# Side-chain swaps in a minibinder for a hydrogenase maturation protease

The target is the hydrogenase maturation protease of an Aerophobetes bacterium.

Target sequence: MEKEKKPKSILIVGVGNILLGDEGIGIHVIKKLERLDLPANVEILDMGVAAFSLIPHIPGREKIIIVDAVKAGGKAGSIYRFSINEIQKEKDKHLSLHEVGIGDIWSFVQPHTSTEVVVIGVEPGQIRWGMELSPSLKEKIPQVVNLILKEIYPEQNKC

Starting binder: SNLFDGWSEAAKIRLGDYLLRVAEKEQDVEMIAQALDIFELMGLVDDPRYQEGRRRVEELYREARARQ

Here is the predicted structure of the unmutated complex.
């Protein structure tokens, strides 16, 4: 009997180019999450810049949380929570570093899945050669992690 | 099961078209390899444009590998 691989119900995806300063925020965040003791139903994916590598990971997911640099007109370090549909309407290439947007990918997949997709975005300050985040983004990592944890742990009380 | 099991051929053709356009524009070997993985998952589609697009992405992959 062939071994069945069951996908975990929650997938956290880091997006970005870790070599281009603030474009690497999504990767830096998932590296922090990897050090936490996360629930058994949570899986982490380092997607880098290759957005369609997400496609094989979609089946069986109840929720996908995408972490990326997002230009939405705020100050550097601003933190956003969007549905993927809101991102599909934006021509913001910072969800896709190289012309390939997760929103574009989702337009092909959406009719075939009921997966909830949430984007946790951080406004970039400086996109430059280097692996270091700007100070304004680095100081925001704990808040971003906390927002992701809230998406993983639904409230048990009324809300 | 496979993500594409419920997809129409038309939907697969549209995605194949997109994969080709991205592969031609980006020409990054790792991105092209991932596009090929998606073509493998979609399987056989009886459409000349789709088949030509897939062959073109395979060619782009070989060219990108040769530059490594």

Every structure and binding effect described here comes from computation, not measurement.

## 1. What does swapping L to F at binder position 15 do?

Result: The swap is predicted to improve binding greatly. In the binder's first helix, L15 touches only the target's F108, whereas F15 also reaches I55 and I105. Binder Y18 gives up its contact with target I105. The broader ring probably fills this hydrophobic patch more completely, and this variant becomes the working design.

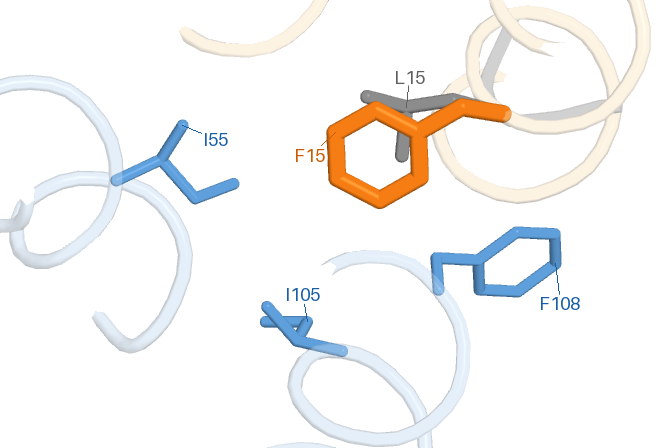
L to F at position 15 beside target I55, I105 and F108, with the old side chain gray, the new one orange and target residues blue. In every panel, a dashed line is a polar contact in that particular model; some don't hold up in repeat predictions, and the text doesn't count them.

## 2. What follows from W to S at position 7?

Result: This is predicted to impair binding severely. W7, in a binder loop, lies against the target's F108, V109 and H112. With serine, the binder cannot be placed reliably, probably because a small polar group cannot replace tryptophan's wide ring surface. W7 stays.

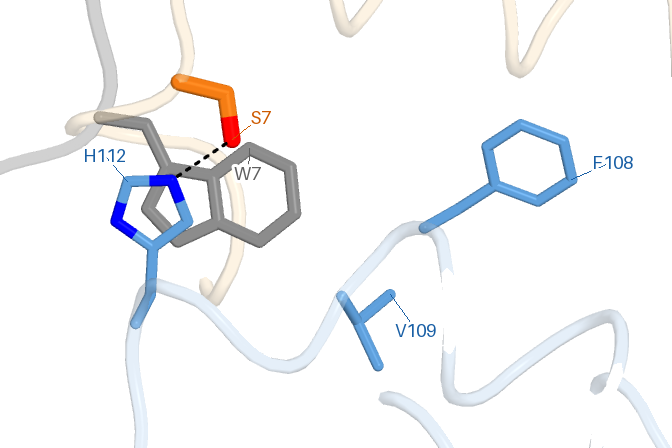
W to S at position 7, with target F108, V109 and H112.

## 3. How does L to Y at position 3 fare?

Result: Predicted binding is greatly impaired. The binder's loop residue L3 nestles against target I58, P59 and V109. Tyrosine touches I55, I58 and P59 and hydrogen-bonds to the V109 backbone, while binder Q34 gains a hydrogen bond to target S53. These contacts do not explain the decline, though leucine may simply fit better. The swap is dropped.

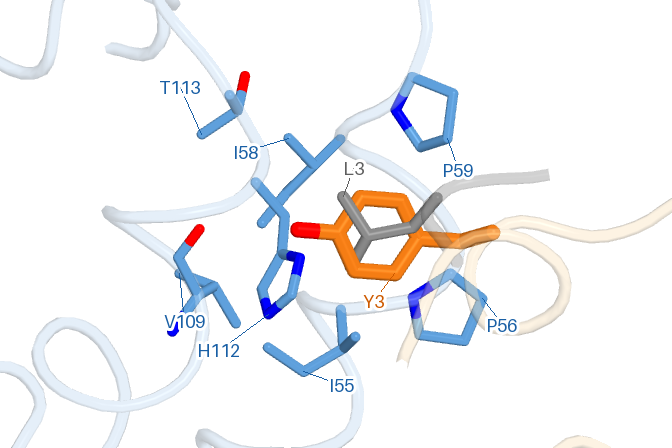
L to Y at position 3, with target residues including I55, I58, P59 and V109.

## 4. What about F to I at position 15 with M to L at position 31?

Result: The pair is predicted to impair binding. Binder I15 keeps target F108 but loses I55 and I105, and binder W7 slips off F108. In the binder's second helix, L31 retains methionine's contact with target F52 and adds V100. Losing the ring's reach is a plausible cause, but the two swaps cannot be separated. Neither is kept.

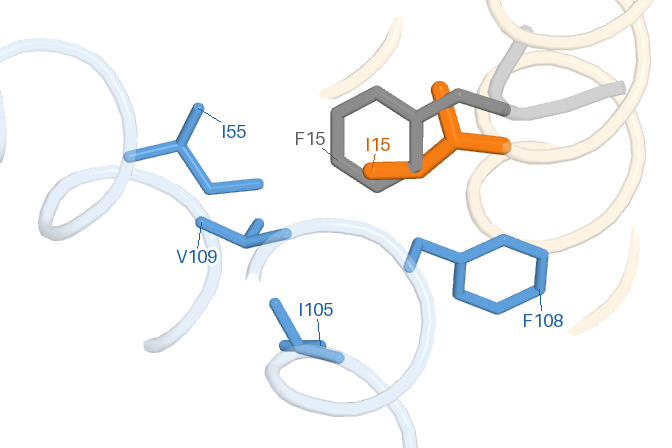
F to I at position 15, with target I55, I105, F108 and V109.

## 5. What comes of A to D at position 11 with V to T at position 22?

Result: Together they are predicted to improve binding. Both lie in the binder's first helix. A11 has no consistent target contact, while the carboxylate of D11 hydrogen-bonds to target H112. T22, similar in shape to valine, keeps target F52 and adds V100, which binder M31 now touches too. Either swap could be responsible, and both enter the working design.

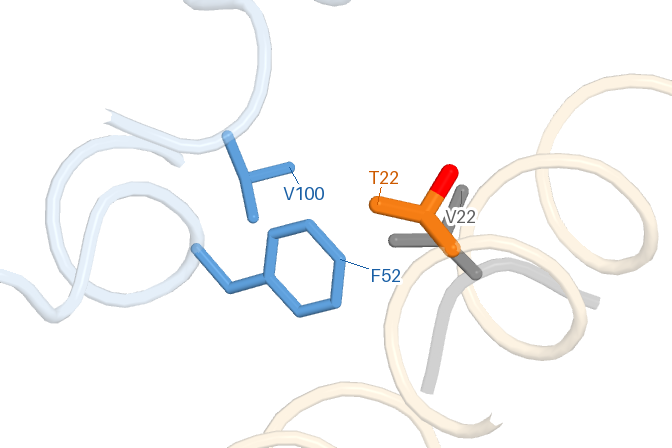
V to T at position 22, with target F52 and V100.

## 6. How do W to R at position 7 and A to I at position 23 fare?

Result: A large impairment of binding is predicted, and no dependable complex emerges. Arginine removes the binder ring that covers target F108, V109 and H112. Isoleucine adds bulk in the first helix, where A23 only grazes target F52. The earlier serine result makes the loss of tryptophan the likelier cause, although I23 may contribute. Both are discarded.

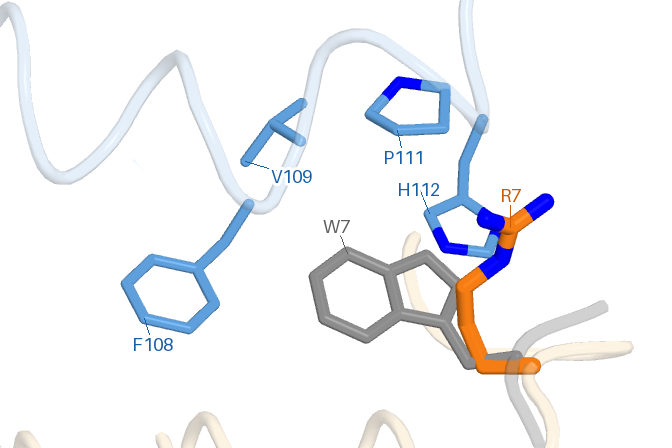
W to R at position 7, overlaid on the earlier design's pose, with target F108, V109, P111 and H112.

## 7. What happens with F to D at position 15?

Result: The swap is predicted to impair binding sharply, leaving the binder's placement uncertain. Binder F15 sits among target I55, I105 and F108. Aspartate is shorter and charged, and burying it among these nonpolar groups would probably cost it its surrounding water with little in return. F15 remains.

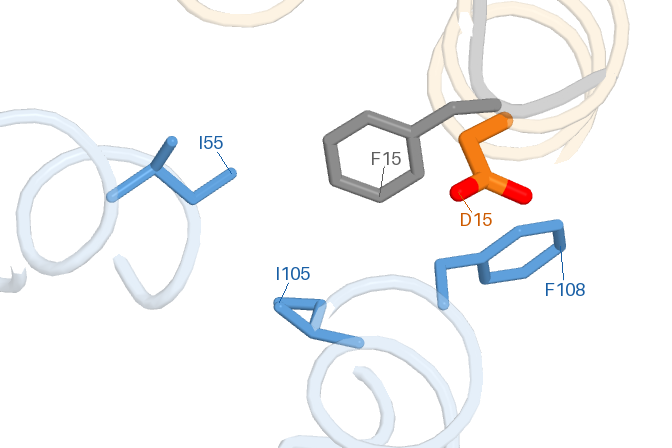
F to D at position 15, overlaid on the earlier design's pose, with target I55, I105 and F108.

## 8. What does R to K at position 14 do?

Result: Predicted binding is essentially unchanged. From the binder's first helix, either side chain just brushes target F108. Both are long and positively charged, so they seem interchangeable at this marginal contact. The working design keeps R14.

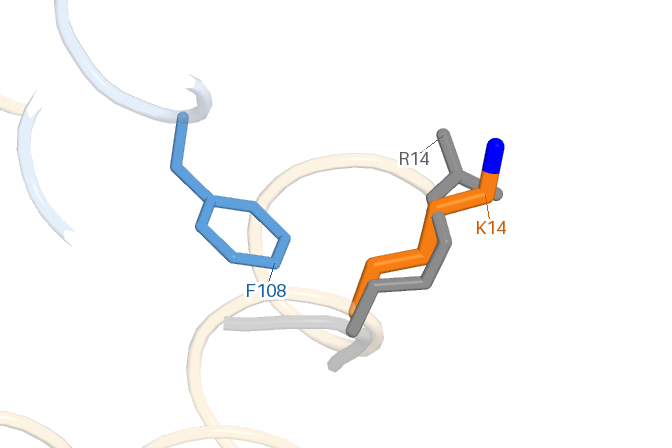
R to K at position 14, with target F108.

## 9. What about D to H at position 11 with F to I at position 15?

Result: These swaps are predicted to impair binding heavily, and the complex has no trustworthy arrangement. They replace the binder carboxylate that bonds to target H112 and the ring that spans target I55, I105 and F108. Disturbing two neighboring contact points may be too much, but each swap's share is unknown. Neither carries forward.

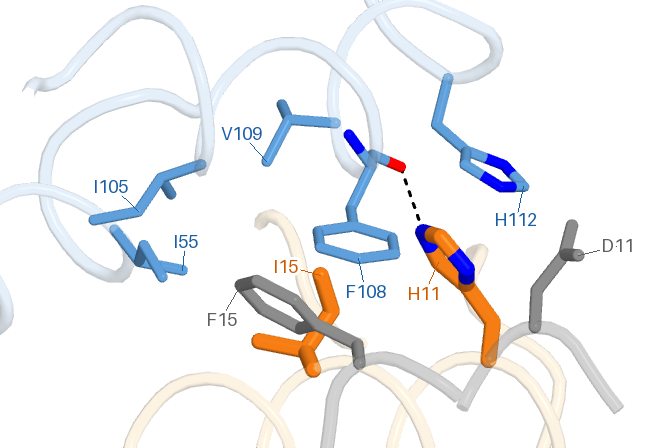
F to I at position 15 and D to H at position 11, with target I55, I105, F108, V109 and H112.

## 10. What follows from F to L at position 4?

Result: Binding is predicted to be much impaired. The binder's loop residue F4 rests on target I55, while L4 makes no lasting target contact. Binder L19 picks up I55, and binder M31 loses target V100. Leucine apparently lacks the reach needed here, despite being hydrophobic, so F4 stays.

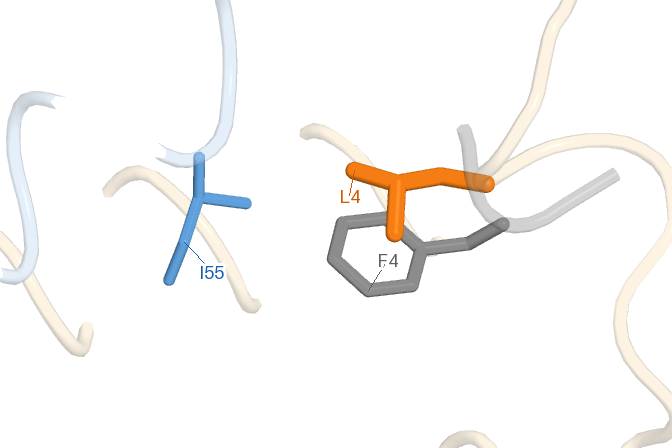
F to L at position 4, with target I55.

## 11. How do L to R at position 3 and F to Y at position 15 fare?

Result: The combination is predicted to impair binding badly, with no reliable placement of the binder. Arginine brings a charge to where leucine meets target I58, P59 and V109. Tyrosine adds a hydroxyl to the ring facing target I55, I105 and F108. Either polar group could be unwelcome in such oily surroundings, and both swaps are set aside.

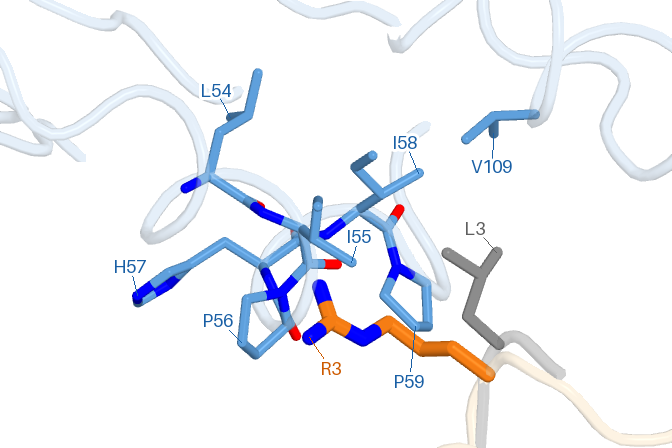
L to R at position 3, overlaid on the earlier design's pose, with target residues including I55, I58, P59 and V109.

## 12. What comes of Y to L at position 18 with M to L at position 31?

Result: Predicted binding is strongly impaired. In the binder's first helix, Y18 touches target D104 and F108, and L18 keeps both and adds I105. Binder L31 holds target F52 but loses V100. The hydrogen bond to target H112 passes from binder D11 to W7. Losing the aromatic ring or rearranging that bond may matter, but the contacts single out no cause. The working design stands.

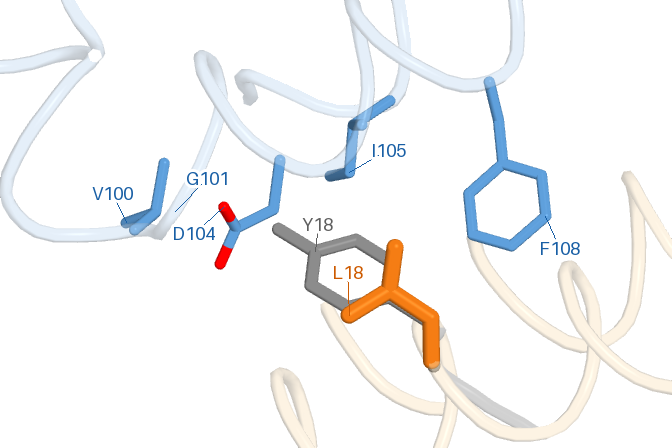
Y to L at position 18, with target V100, G101, D104, I105 and F108.

## 13. What happens with D to R at position 11?

Result: This swap is predicted to impair binding substantially. Binder R11 hydrogen-bonds to the backbone of target F108, giving up aspartate's bond to H112, and binder L3 loses target I58. A short acidic side chain seems to suit the histidine better than a long basic one. D11 is retained.

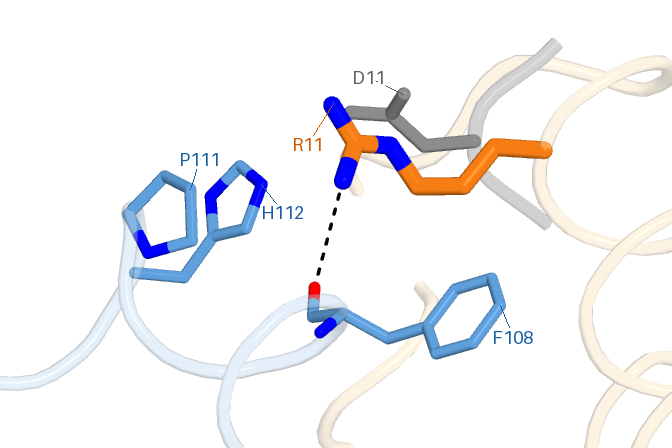
D to R at position 11, with target F108, P111 and H112.

## 14. What does Q to Y at position 34 do?

Result: It is predicted to impair binding. In the binder's second helix, Q34 touches target F52, and tyrosine adds S53. Meanwhile binder F4, M31 and A35 lose target I55, V100 and F52, respectively. The bulky ring may nudge the binder away from its other contacts, and Q34 stays.

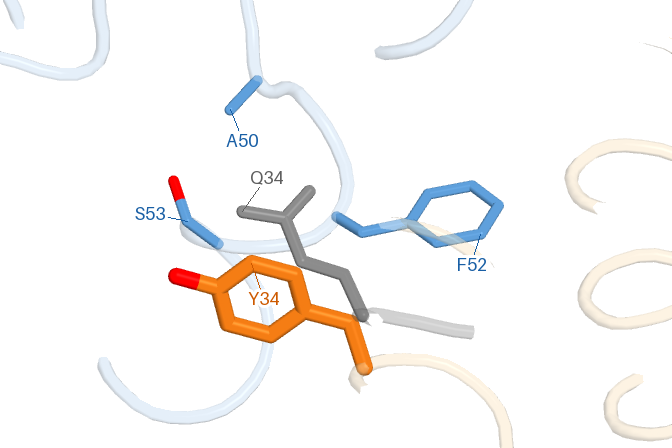
Q to Y at position 34, with target A50, F52 and S53.

## 15. What about L to E at position 41 with A to V at position 64?

Result: The prediction is that the pair improves binding. L41, in the binder's second helix, touches target P56, but E41 has no regular target contact. Neither residue at position 64, in the third helix, has one either. Binder Y18 gains target F52, while binder F15 loses I105 and M31 loses V100. The contacts do not account for the gain, and neither swap can be credited alone. Both join the working design.

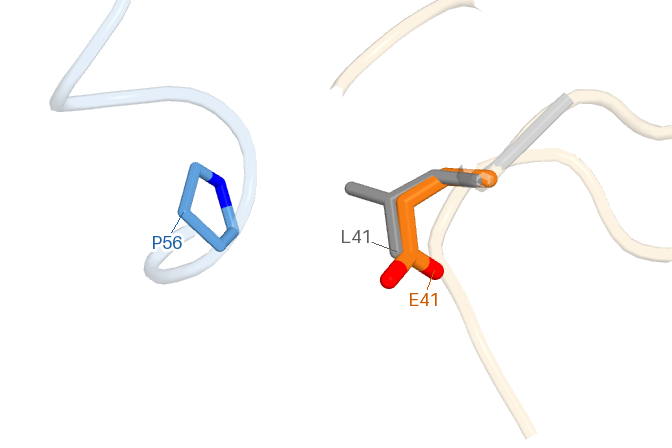
L to E at position 41, with target P56.

## 16. What follows from Y to D at position 18?

Result: A steep impairment of binding is predicted, and the binder finds no convincing position. Its Y18 spans target F52, D104, I105 and F108. Aspartate removes that broad surface and would put a negative charge near target D104, which probably repels it. Y18 is kept.

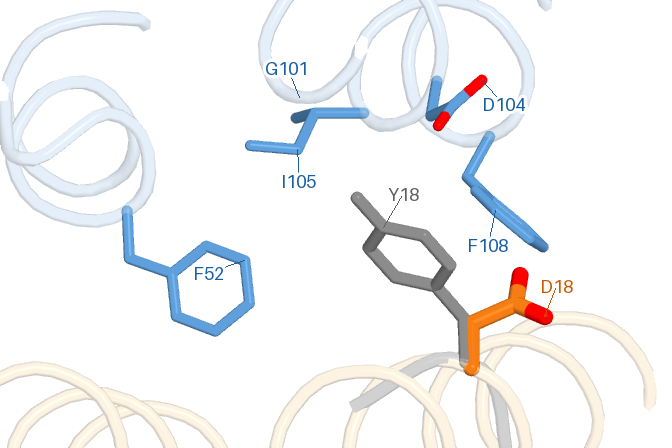
Y to D at position 18, overlaid on the earlier design's pose, with target F52, G101, D104, I105 and F108.

## What this target wants from a binder

The best design overall comes from design 15. It carries A to D at position 11, L to F at 15, V to T at 22, L to E at 41 and A to V at 64, and is predicted to bind far better than the starting binder.

Final binder: SNLFDGWSEADKIRFGDYLLRTAEKEQDVEMIAQALDIFEEMGLVDDPRYQEGRRRVEELYREVRARQ

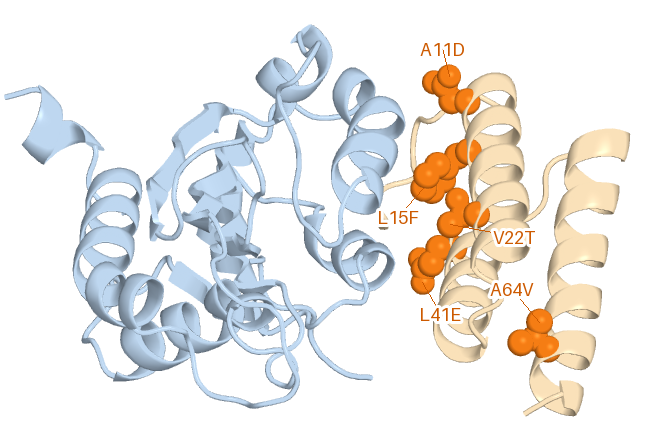
The whole final complex, with the target pale blue, the binder pale orange and side chains that differ from the start as orange spheres.

The predictions favor broad hydrophobic coverage of the target's helical residues F52, I55 and F108. Aromatic binder side chains supply much of it: F4 on I55, W7 across F108, V109 and H112, F15 between I55 and F108, and Y18 across F52, D104, I105 and F108. Binder L19, T22, M31, Q34, A35 and I38 gather around target F52.

At the edges, the predictions favor leucine at binder position 3, against target I58, P59 and V109, and aspartate at 11, bonding to target H112. Position 14 accepts arginine or lysine, and the leucine at 41 appears dispensable.

They disfavor shrinking the aromatic side chains, putting charge at positions 15 or 18, reversing the charge at 11, and introducing tyrosine at 3 or 34. An added contact or hydrogen bond does not by itself mean better predicted binding.